A nanobody against the quinol monooxygenase YgiN

The target is YgiN from a bacterium of the Terrabacteria group, possibly one domain of the full protein: MSRYGMNVKFTAQPGQREALADILLEAAELARPDRDCELYIVHVSDTEPDTIWVNEVWSSKDAHDAALALEETRASIQRAMPLIAGVEAISLLPLGGKGL

The starting binder is a nanobody (VHH) of 126 residues: QVQLVESGGGLVQAGGSLRLSCAASGRIDSNYPMGWFRQAQGKEREFVATIIQIFGLTYYTNSVKGRFTISRDDATNTVYLQMNSLKPEDTAIYYCAARPGIIVDLLKKAEGYNYWGQGTQVTVSS

In silico complex, binder last:
């Protein structure tokens, strides 16, 4: 029923932000045909050189969880893990907005 | 504040099974890393298993691989540790732990976790 949102802050390993961003952008392209993934935007911080922010909106939490189970998603995560120093995530309930 | 409450410990014969539960309350996001540590008498607290829900990944210490399974039910904010083929060396107090965020290099280390339960005793008799 409810849309599911996430704001995810990735801290890349030193010198690895660009490589990590590339993997996240590939994930965004793989998600493009998935109608349940309503928004997937990858940002780099303009002040923190190791920081990436990802904003996600999904049609439901179940849809998000199902995407995590896909073999292609799991493969992308395995490639990304060595490049990641930290992750902070906040789950959200989207009300709507421009772009949705 | 996050509170963690373990249950499911007890006395079991070697070869038996137990399922530990850790109910999380307060303002806990399902993306928090949650895990299990254990402390045998006279030893330091050691890593057992952790689950990273945001990535759908699990990690285990070598001595429990193939015997223990960690899982999480987001609907109830509960993490489980299914312990099969128990051995006397698994005897310990088992602690649930959580952290608001992931520090990858500390996932298998006690100092990487901010919230801890009170522990539940598991005793495996020969």
């Amino acid at each position: 029923m409810s849309r599911y949102g996430m704001n995810v802050k990735f801290t890349a390993q030193p010198g690895q932000r660009e490589a990590l961003a590339d993997i996240l952008l590939e994930a965004a392209e793989l998600a493009r045909p998935d109608r349940d993934c309503e928004l997937y935007i990858v940002h780099v911080s303009d002040t923190e050189p190791d920081t990436i922010w990802v904003n996600e909106v999904w049609s439901s939490k179940d849809a998000h969880d199902a995407a995590l189970a896909l073999e292609e998603t799991r493969a992308s995560i395995q490639r990304a893990m060595p490049l990641i120093a930290g992750v902070e995530a906040i789950s959200l309930l989207p009300l709507g907005g421009k772009g949705l | 504040q996050v509170q963690l409450v373990e249950s499911g410990g007890g006395l079991v014969q070697a070869g038996g099974s137990l399922r530990l539960s850790c109910a999380a309350s307060g303002r806990i996001d399902s993306n928090y890393p949650m895990g299990w540590f254990r402390q045998a008498q006279g030893k330091e607290r050691e890593f057992v298993a952790t689950i990273i829900q945001i990535f759908g990944l699990t990690y285990y210490t070598n001595s429990v691989k193939g015997r223990f399974t960690i899982s999480r039910d987001d609907a109830t904010n509960t993490v489980y540790l299914q312990m099969n083929s128990l051995k006397p060396e698994d005897t310990a107090i088992y602690y649930c732990a959580a952290r608001p965020g992931i520090i990858v290099d500390l996932l298998k280390k006690a100092e990487g976790y901010n919230y801890w339960g009170q522990g539940t005793q598991v005793t495996v008799s020969s």

Numbering runs sequentially along each chain, without an antibody scheme. All structures and binding effects described here are computed, and none is measured.

The site combines target helices, carrying Arg74, Ile77 and Met81, with neighboring strands. In the binder's CDR2 loop, Phe55 nestles among target Phe10, Ile77, Met81 and Val87, while Ile54 meets target Met6 and Val8. In CDR3, Ile102 and Val104 form backbone hydrogen bonds with target Val87 and Ala85. CDR1 reaches target Ala89 and Ser91, and framework Asp74 forms a salt bridge with target Lys61. Each trial swaps binder residues in the running best, initially this design.

Trial 1 combines S30Y, Y59D and D105Y, and the modelled interaction gets weaker. Binder Ser30 only grazes target Tyr4, Lys61 and Ser91, and the other two positions are also peripheral. The variant cannot be placed reliably, so the contacts leave the cause open.

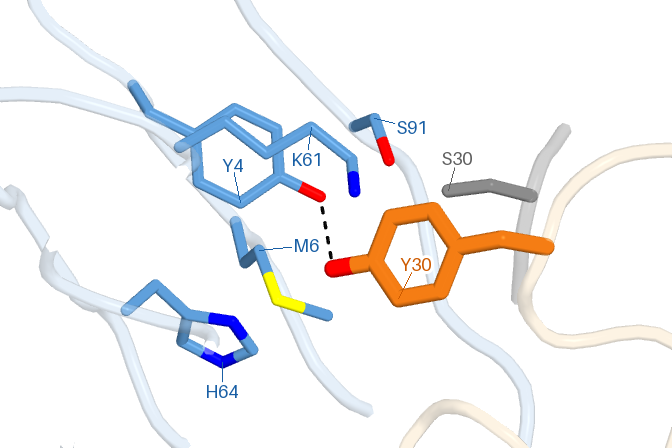
S30Y near target Tyr4, Lys61 and Ser91, with the old side chain gray, the new one orange and target residues blue. Here and below, any dashes link polar atoms that lie close in one sampled model; only those that persist from model to model count as bonds in the text.

Trial 2, G56N with V104L, brings a large predicted loss. Binder Gly56 makes a backbone hydrogen bond to target Arg74, and Val104 rests against target Met81, Ile84 and Ala85. The longer leucine may fit this patch poorly, but there is no dependable structure to check.

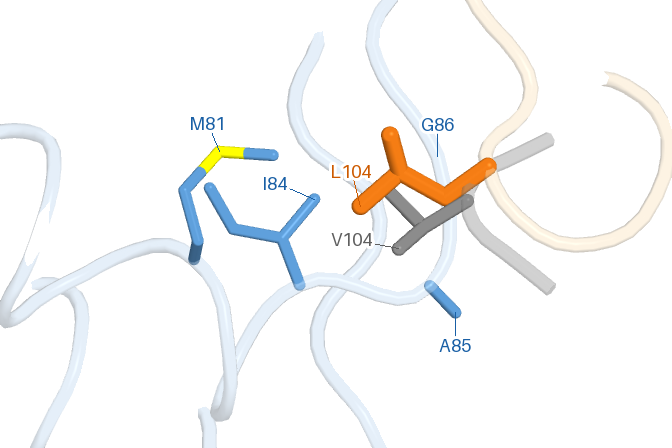
V104L beside target Met81, Ile84 and Ala85.

In trial 3, I54Y, Y59R and V104Y are predicted to destabilize the complex greatly. Tyrosines replace two aliphatic side chains that sit against nonpolar surface, one at target Met6 and Val8, the other around target Ile84. Crowding is plausible, although the new arrangement is uncertain.

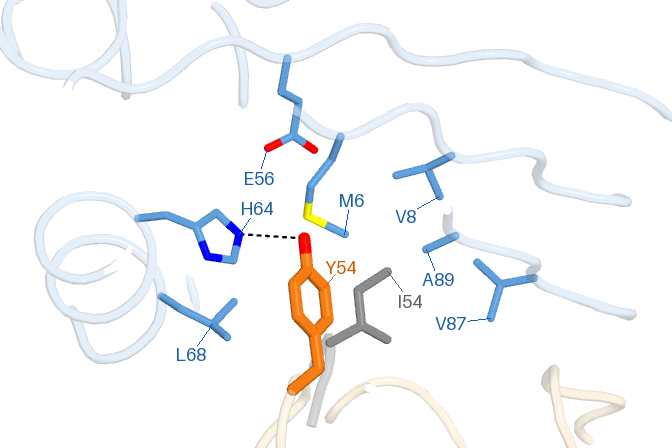
I54Y among target Met6, Val8, Leu68 and Val87.

Trial 4 makes F55R and I102L, leaving the nanobody far less likely to bind, by the model. Arginine would bring a charge into the greasy pocket that holds binder Phe55, while leucine reshapes the side chain against target Val87. Burying charge is usually costly, but with no trustworthy placement this remains an inference.

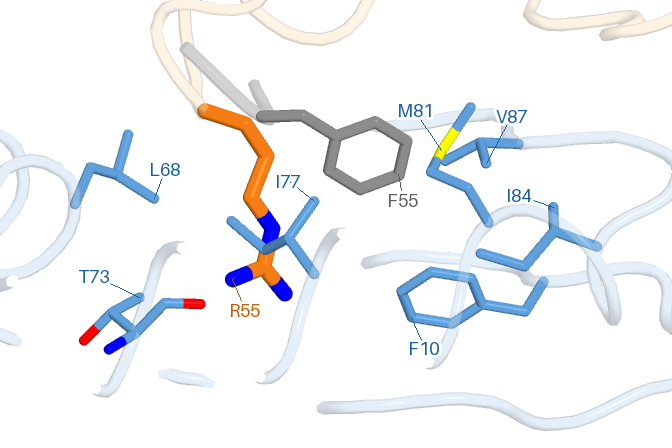
F55R, laid onto the earlier design's pose, among target Phe10, Ile77, Met81 and Val87.

Trial 5, with D29S, S30A and I103Q, is predicted to diminish binding. Binder Asp29 hydrogen-bonds to the backbone and side chain of target Ser91, whereas the other two residues make only glancing contact. Serine may fall short of those partners, though the model settles on no clear geometry.

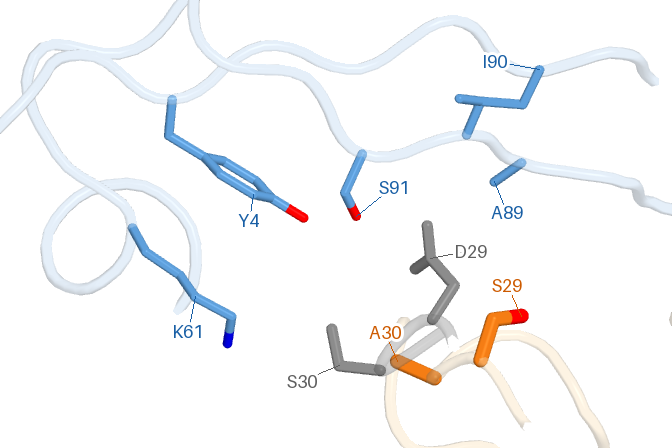
D29S and S30A near target Tyr4, Lys61 and Ser91.

Trial 6 pairs S30V with N114D, and the modelled interaction gets stronger. Binder Val30 skims target Tyr4, Lys61 and Ser91 just as serine does, and position 114 has no lasting contact in either form. The contacts do not explain the gain. Both swaps enter the running best.

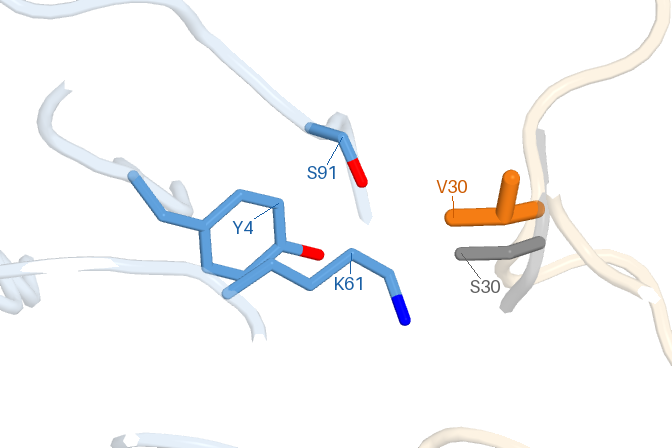
S30V beside target Tyr4, Lys61 and Ser91.

Trial 7 introduces G56D, L57V and I103T, for a steep predicted loss. In the running best, Leu57 leans on target Met81, Gly56 now only brushes target Leu68 and Arg74, and Ile103 lightly meets target Ala85. The variant has no reliable placement, and no single swap can be blamed.

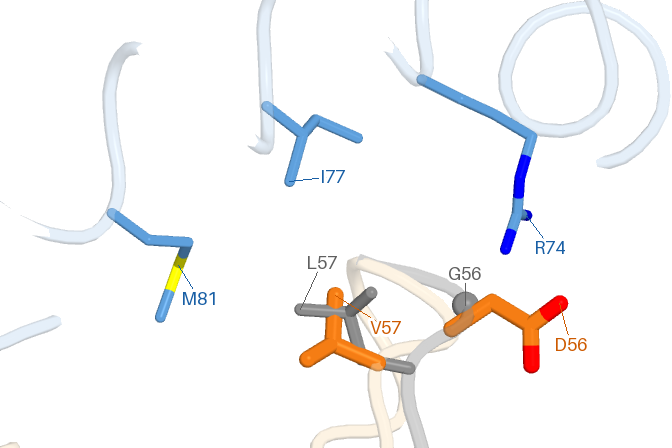
G56D and L57V near target Arg74, Ile77 and Met81.

With I54V, L57V and D105E in trial 8, the modelled interaction gets much weaker. The binder shifts: its residue 54 leaves target Met6 and Val8 for Leu68, its residue 57 nearly loses target Met81, and the CDR1 hydrogen bonds to target Ser91 disappear. Shortening two nonpolar side chains together may unsettle CDR2 in this background.

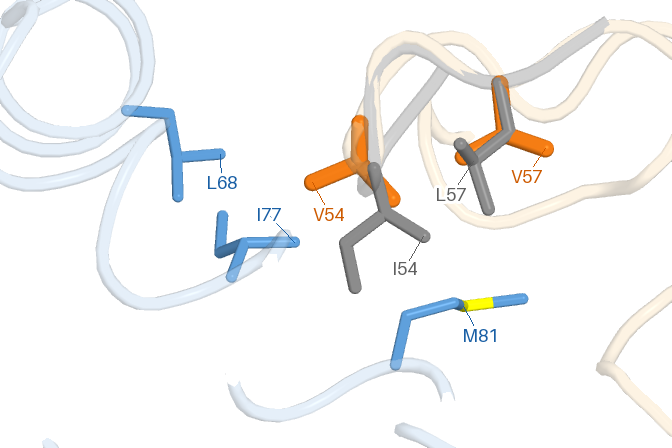
I54V and L57V near target Leu68, Ile77 and Met81, with the old binder laid onto the new pose.

Trial 9, I54V with I103T, is predicted to diminish binding sharply. Valine removes a carbon from the contact with target Met6 and Val8, and threonine puts a polar group between the binder's two backbone-bonded CDR3 residues. Either could matter, as the resulting complex is too uncertain to read.

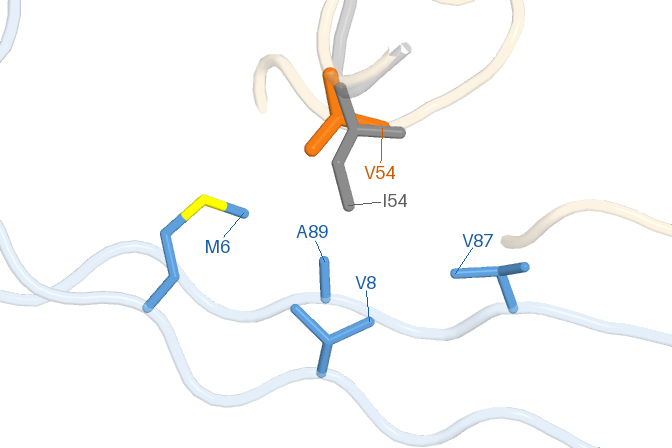
I54V near target Met6, Val8, Val87 and Ala89.

Trial 10 makes D29S, V30S and Q53G, and the result is a predicted loss. Binder Ser29 lacks aspartate's hydrogen bonds to target Ser91, Ser30 retains only a faint contact with target Lys61, and position 53 still grazes target Leu68. The lost bonds may contribute, as may undoing S30V.

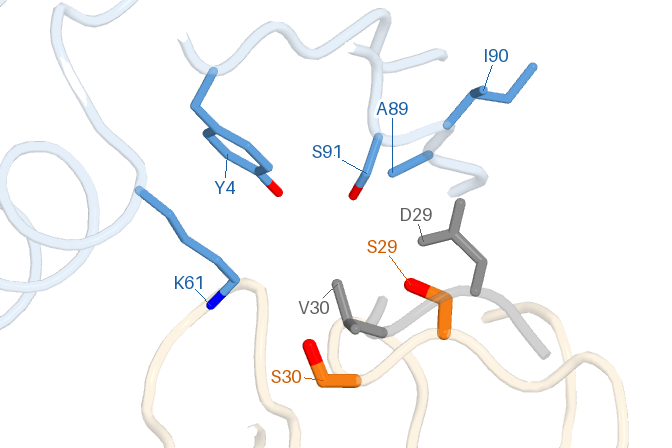
D29S and V30S near target Tyr4, Lys61 and Ser91.

Trial 11 combines P33A, Q53I and L57V, which are predicted to boost binding greatly. Binder Val57 keeps the contact with target Met81, while Ala33 and Ile53 have no persistent partner. Binder Asn31 gains a hydrogen bond to the backbone of target Ala89, and the bonds to target Ser91 vanish, so they appear dispensable. An indirect effect on loop shape is possible. All three swaps join the running best, including L57V, previously part of two losing combinations.

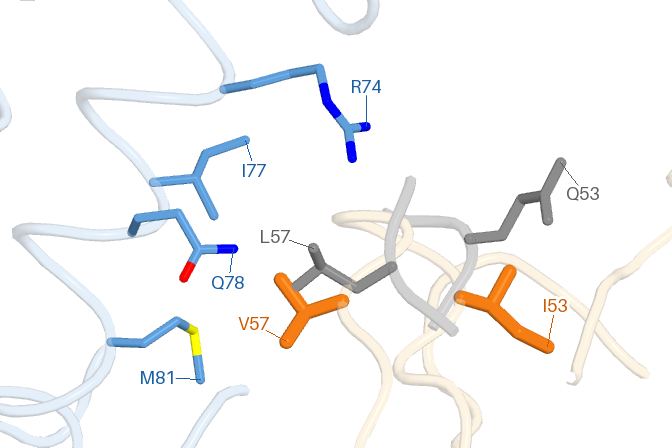
L57V and Q53I, with target Arg74, Ile77, Gln78 and Met81.

In trial 12, N31S and I52L are predicted to destabilize the complex. Binder Ser31 stays against target Glu88 and Ala89 but lacks asparagine's hydrogen bonds to them, while position 52 remains at the fringe of target Met81. Serine's shorter reach is a reasonable suspect.

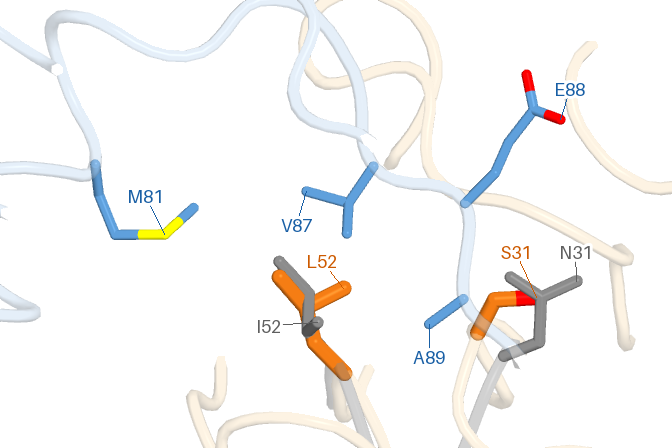
N31S and I52L, with target Met81, Glu88 and Ala89.

Trial 13 brings F55M, V57I and G101N, and the modelled interaction gets far weaker. Binder Met55 keeps most of the pocket contacts but loses target Phe10, and Asn101 gives up glycine's slight contact with target Val87 and Glu88. Added contacts, including binder Ile57 against target Ile77 and Gln78, do not compensate. An aromatic ring may fill the pocket better than a flexible chain.

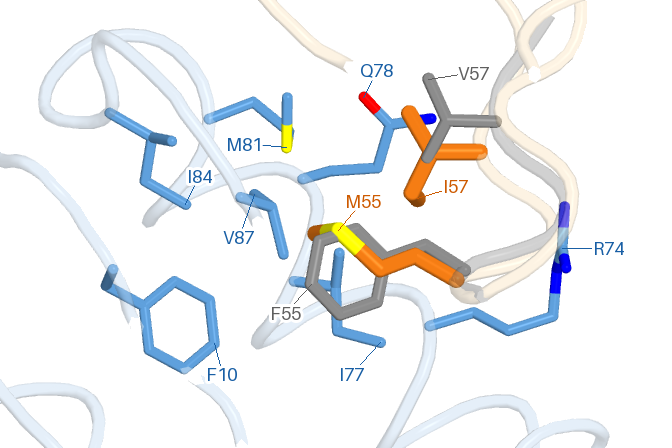
F55M and V57I among target Phe10, Ile77, Gln78 and Met81.

Trial 14, Y59L with V104I, yields a predicted loss. Binder Ile104 preserves valine's contacts, and position 59 loses a marginal one with target Met81. Farther away, binder Ile54 parts from target Val8 and the salt bridge to target Lys61 breaks, suggesting that a conservative swap or a peripheral one can disturb distant contacts.

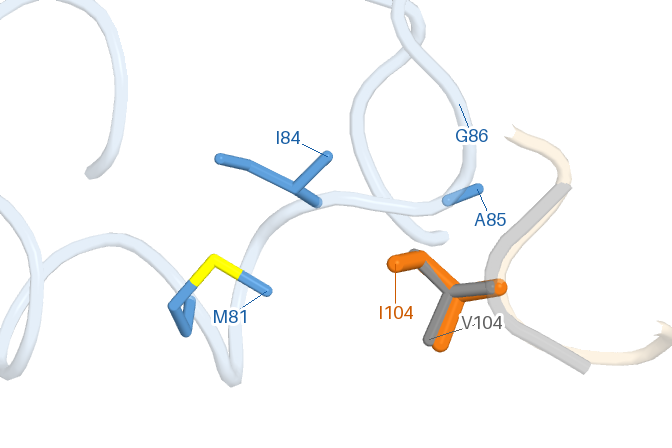
V104I beside target Met81, Ile84 and Ala85.

After D29S, V57T and I103S in trial 15, the design is much less likely to bind, by the model. Threonine resembles valine in shape but carries a hydroxyl, and its contact with target Met81 fades. Binder position 29 has no stable contact either way, and position 103 still skims target Ala85. Lost hydrophobic character at 57 or 103 may be responsible.

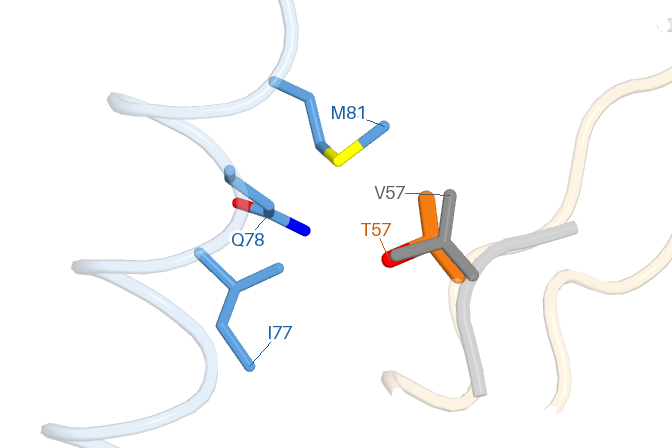
V57T near target Ile77, Gln78 and Met81.

Trial 16 makes R99K, L106Q and A110V, and predicted binding is essentially unchanged. None of these CDR3 positions engages the target consistently before or after, which fits the result. The swaps are not kept.

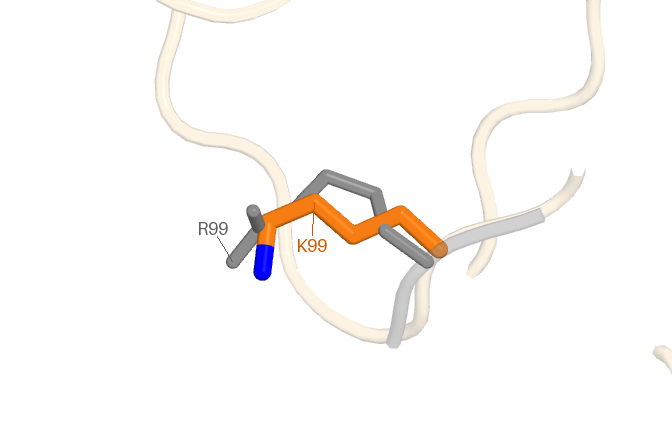
R99K, with no target residue close enough to draw.

Trial 17 combines I52T, G101I and V104A, giving a large predicted loss. Binder Ala104 keeps its backbone hydrogen bond with target Ala85 but no longer reaches target Ile84. Binder Phe55 also loses target Met81, and the light contacts at 52 and 101 dwindle. Thinner nonpolar packing is a likely contributor.

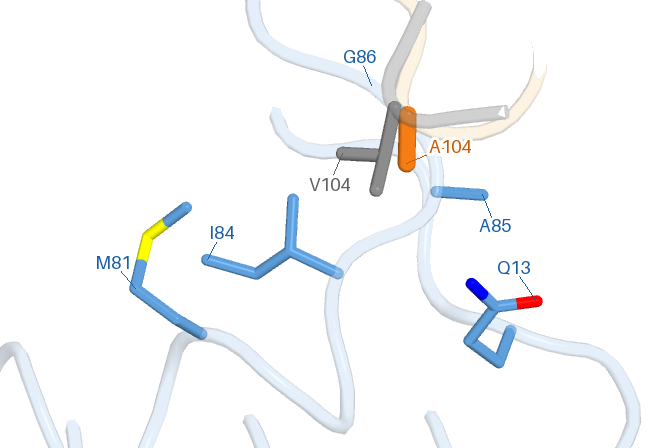
V104A near target Met81, Ile84 and Ala85.

In trial 18, N31D, V57I and I103A are predicted to destabilize the complex severely. Binder Asp31 holds the bond to the backbone of target Ala89 but loses the one to target Glu88, whose negative charge may repel it. Binder residue 57 trades target Met81 for Ile77, and Ala103 remains in slight contact with target Ala85.

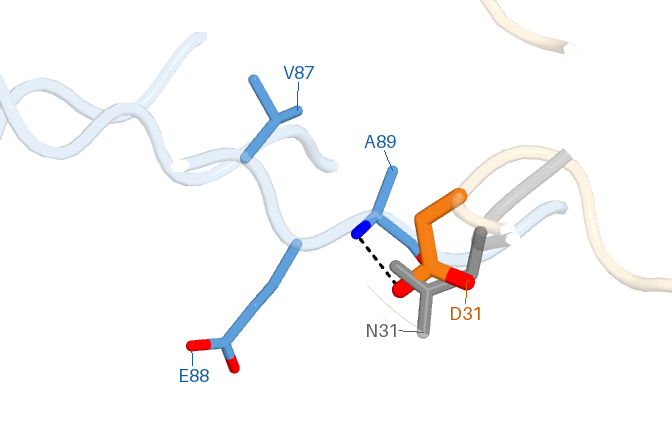
N31D beside target Val87, Glu88 and Ala89.

Trial 19 introduces M34V, I54V and G56D, for a predicted gain. Binder Asp56 makes a backbone hydrogen bond to target Arg74, where glycine by now has no regular contact. Its charge may suit the arginine, though no salt bridge appears. Binder Val54 keeps target Met6 and exchanges Val8 for Ala89, while binder Val34 has no steady partner. Elsewhere, binder Val30 gains target Ala89 and binder Val57 loses target Met81. All three swaps are kept, although I54V and G56D both featured in earlier losses, so their context seems to matter.

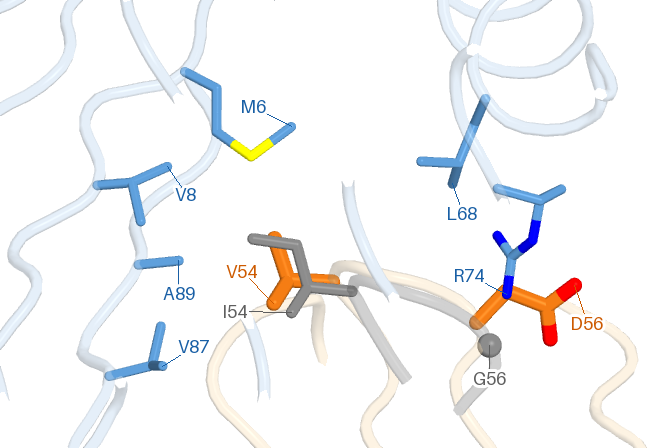
I54V and G56D among target Met6, Val8, Arg74 and Ala89.

The overall best carries S30V, P33A, M34V, Q53I, I54V, G56D, L57V and N114D. Its interface is modelled with confidence, and it is predicted to bind far better than the start: QVQLVESGGGLVQAGGSLRLSCAASGRIDVNYAVGWFRQAQGKEREFVATIIIVFDVTYYTNSVKGRFTISRDDATNTVYLQMNSLKPEDTAIYYCAARPGIIVDLLKKAEGYDYWGQGTQVTVSS

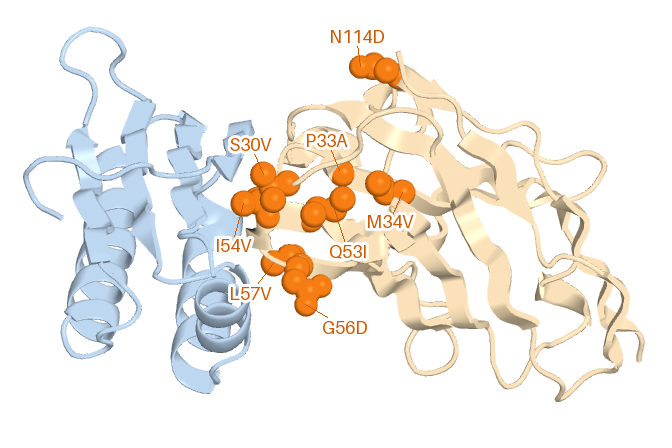
The whole final complex, with the target pale blue, the binder pale orange and side chains that differ from the start as orange spheres.

Against this target, the predictions favor a nonpolar center bordered by backbone hydrogen bonds. On the binder, that means aromatic Phe55 in the pocket of target Phe10, Ile77, Met81 and Val87, with branched Ile102 and Val104 paired along the target strand at Val87 and Ala85. Around these, they favor compact nonpolar residues at binder positions 30, 54 and 57, neutral Asn31 bonding to target Ala89, and a CDR2 backbone that reaches target Arg74, with aspartate accepted at 56 in the final context. Binder Asp74 retains its salt bridge to target Lys61.

The predictions disfavor combinations that replace binder Phe55, resize Val104, put serine or aspartate at 31, or make Ile103 smaller or polar despite its slight contact. Because every trial changes several residues, these preferences are patterns across combinations, and none is established for a single swap.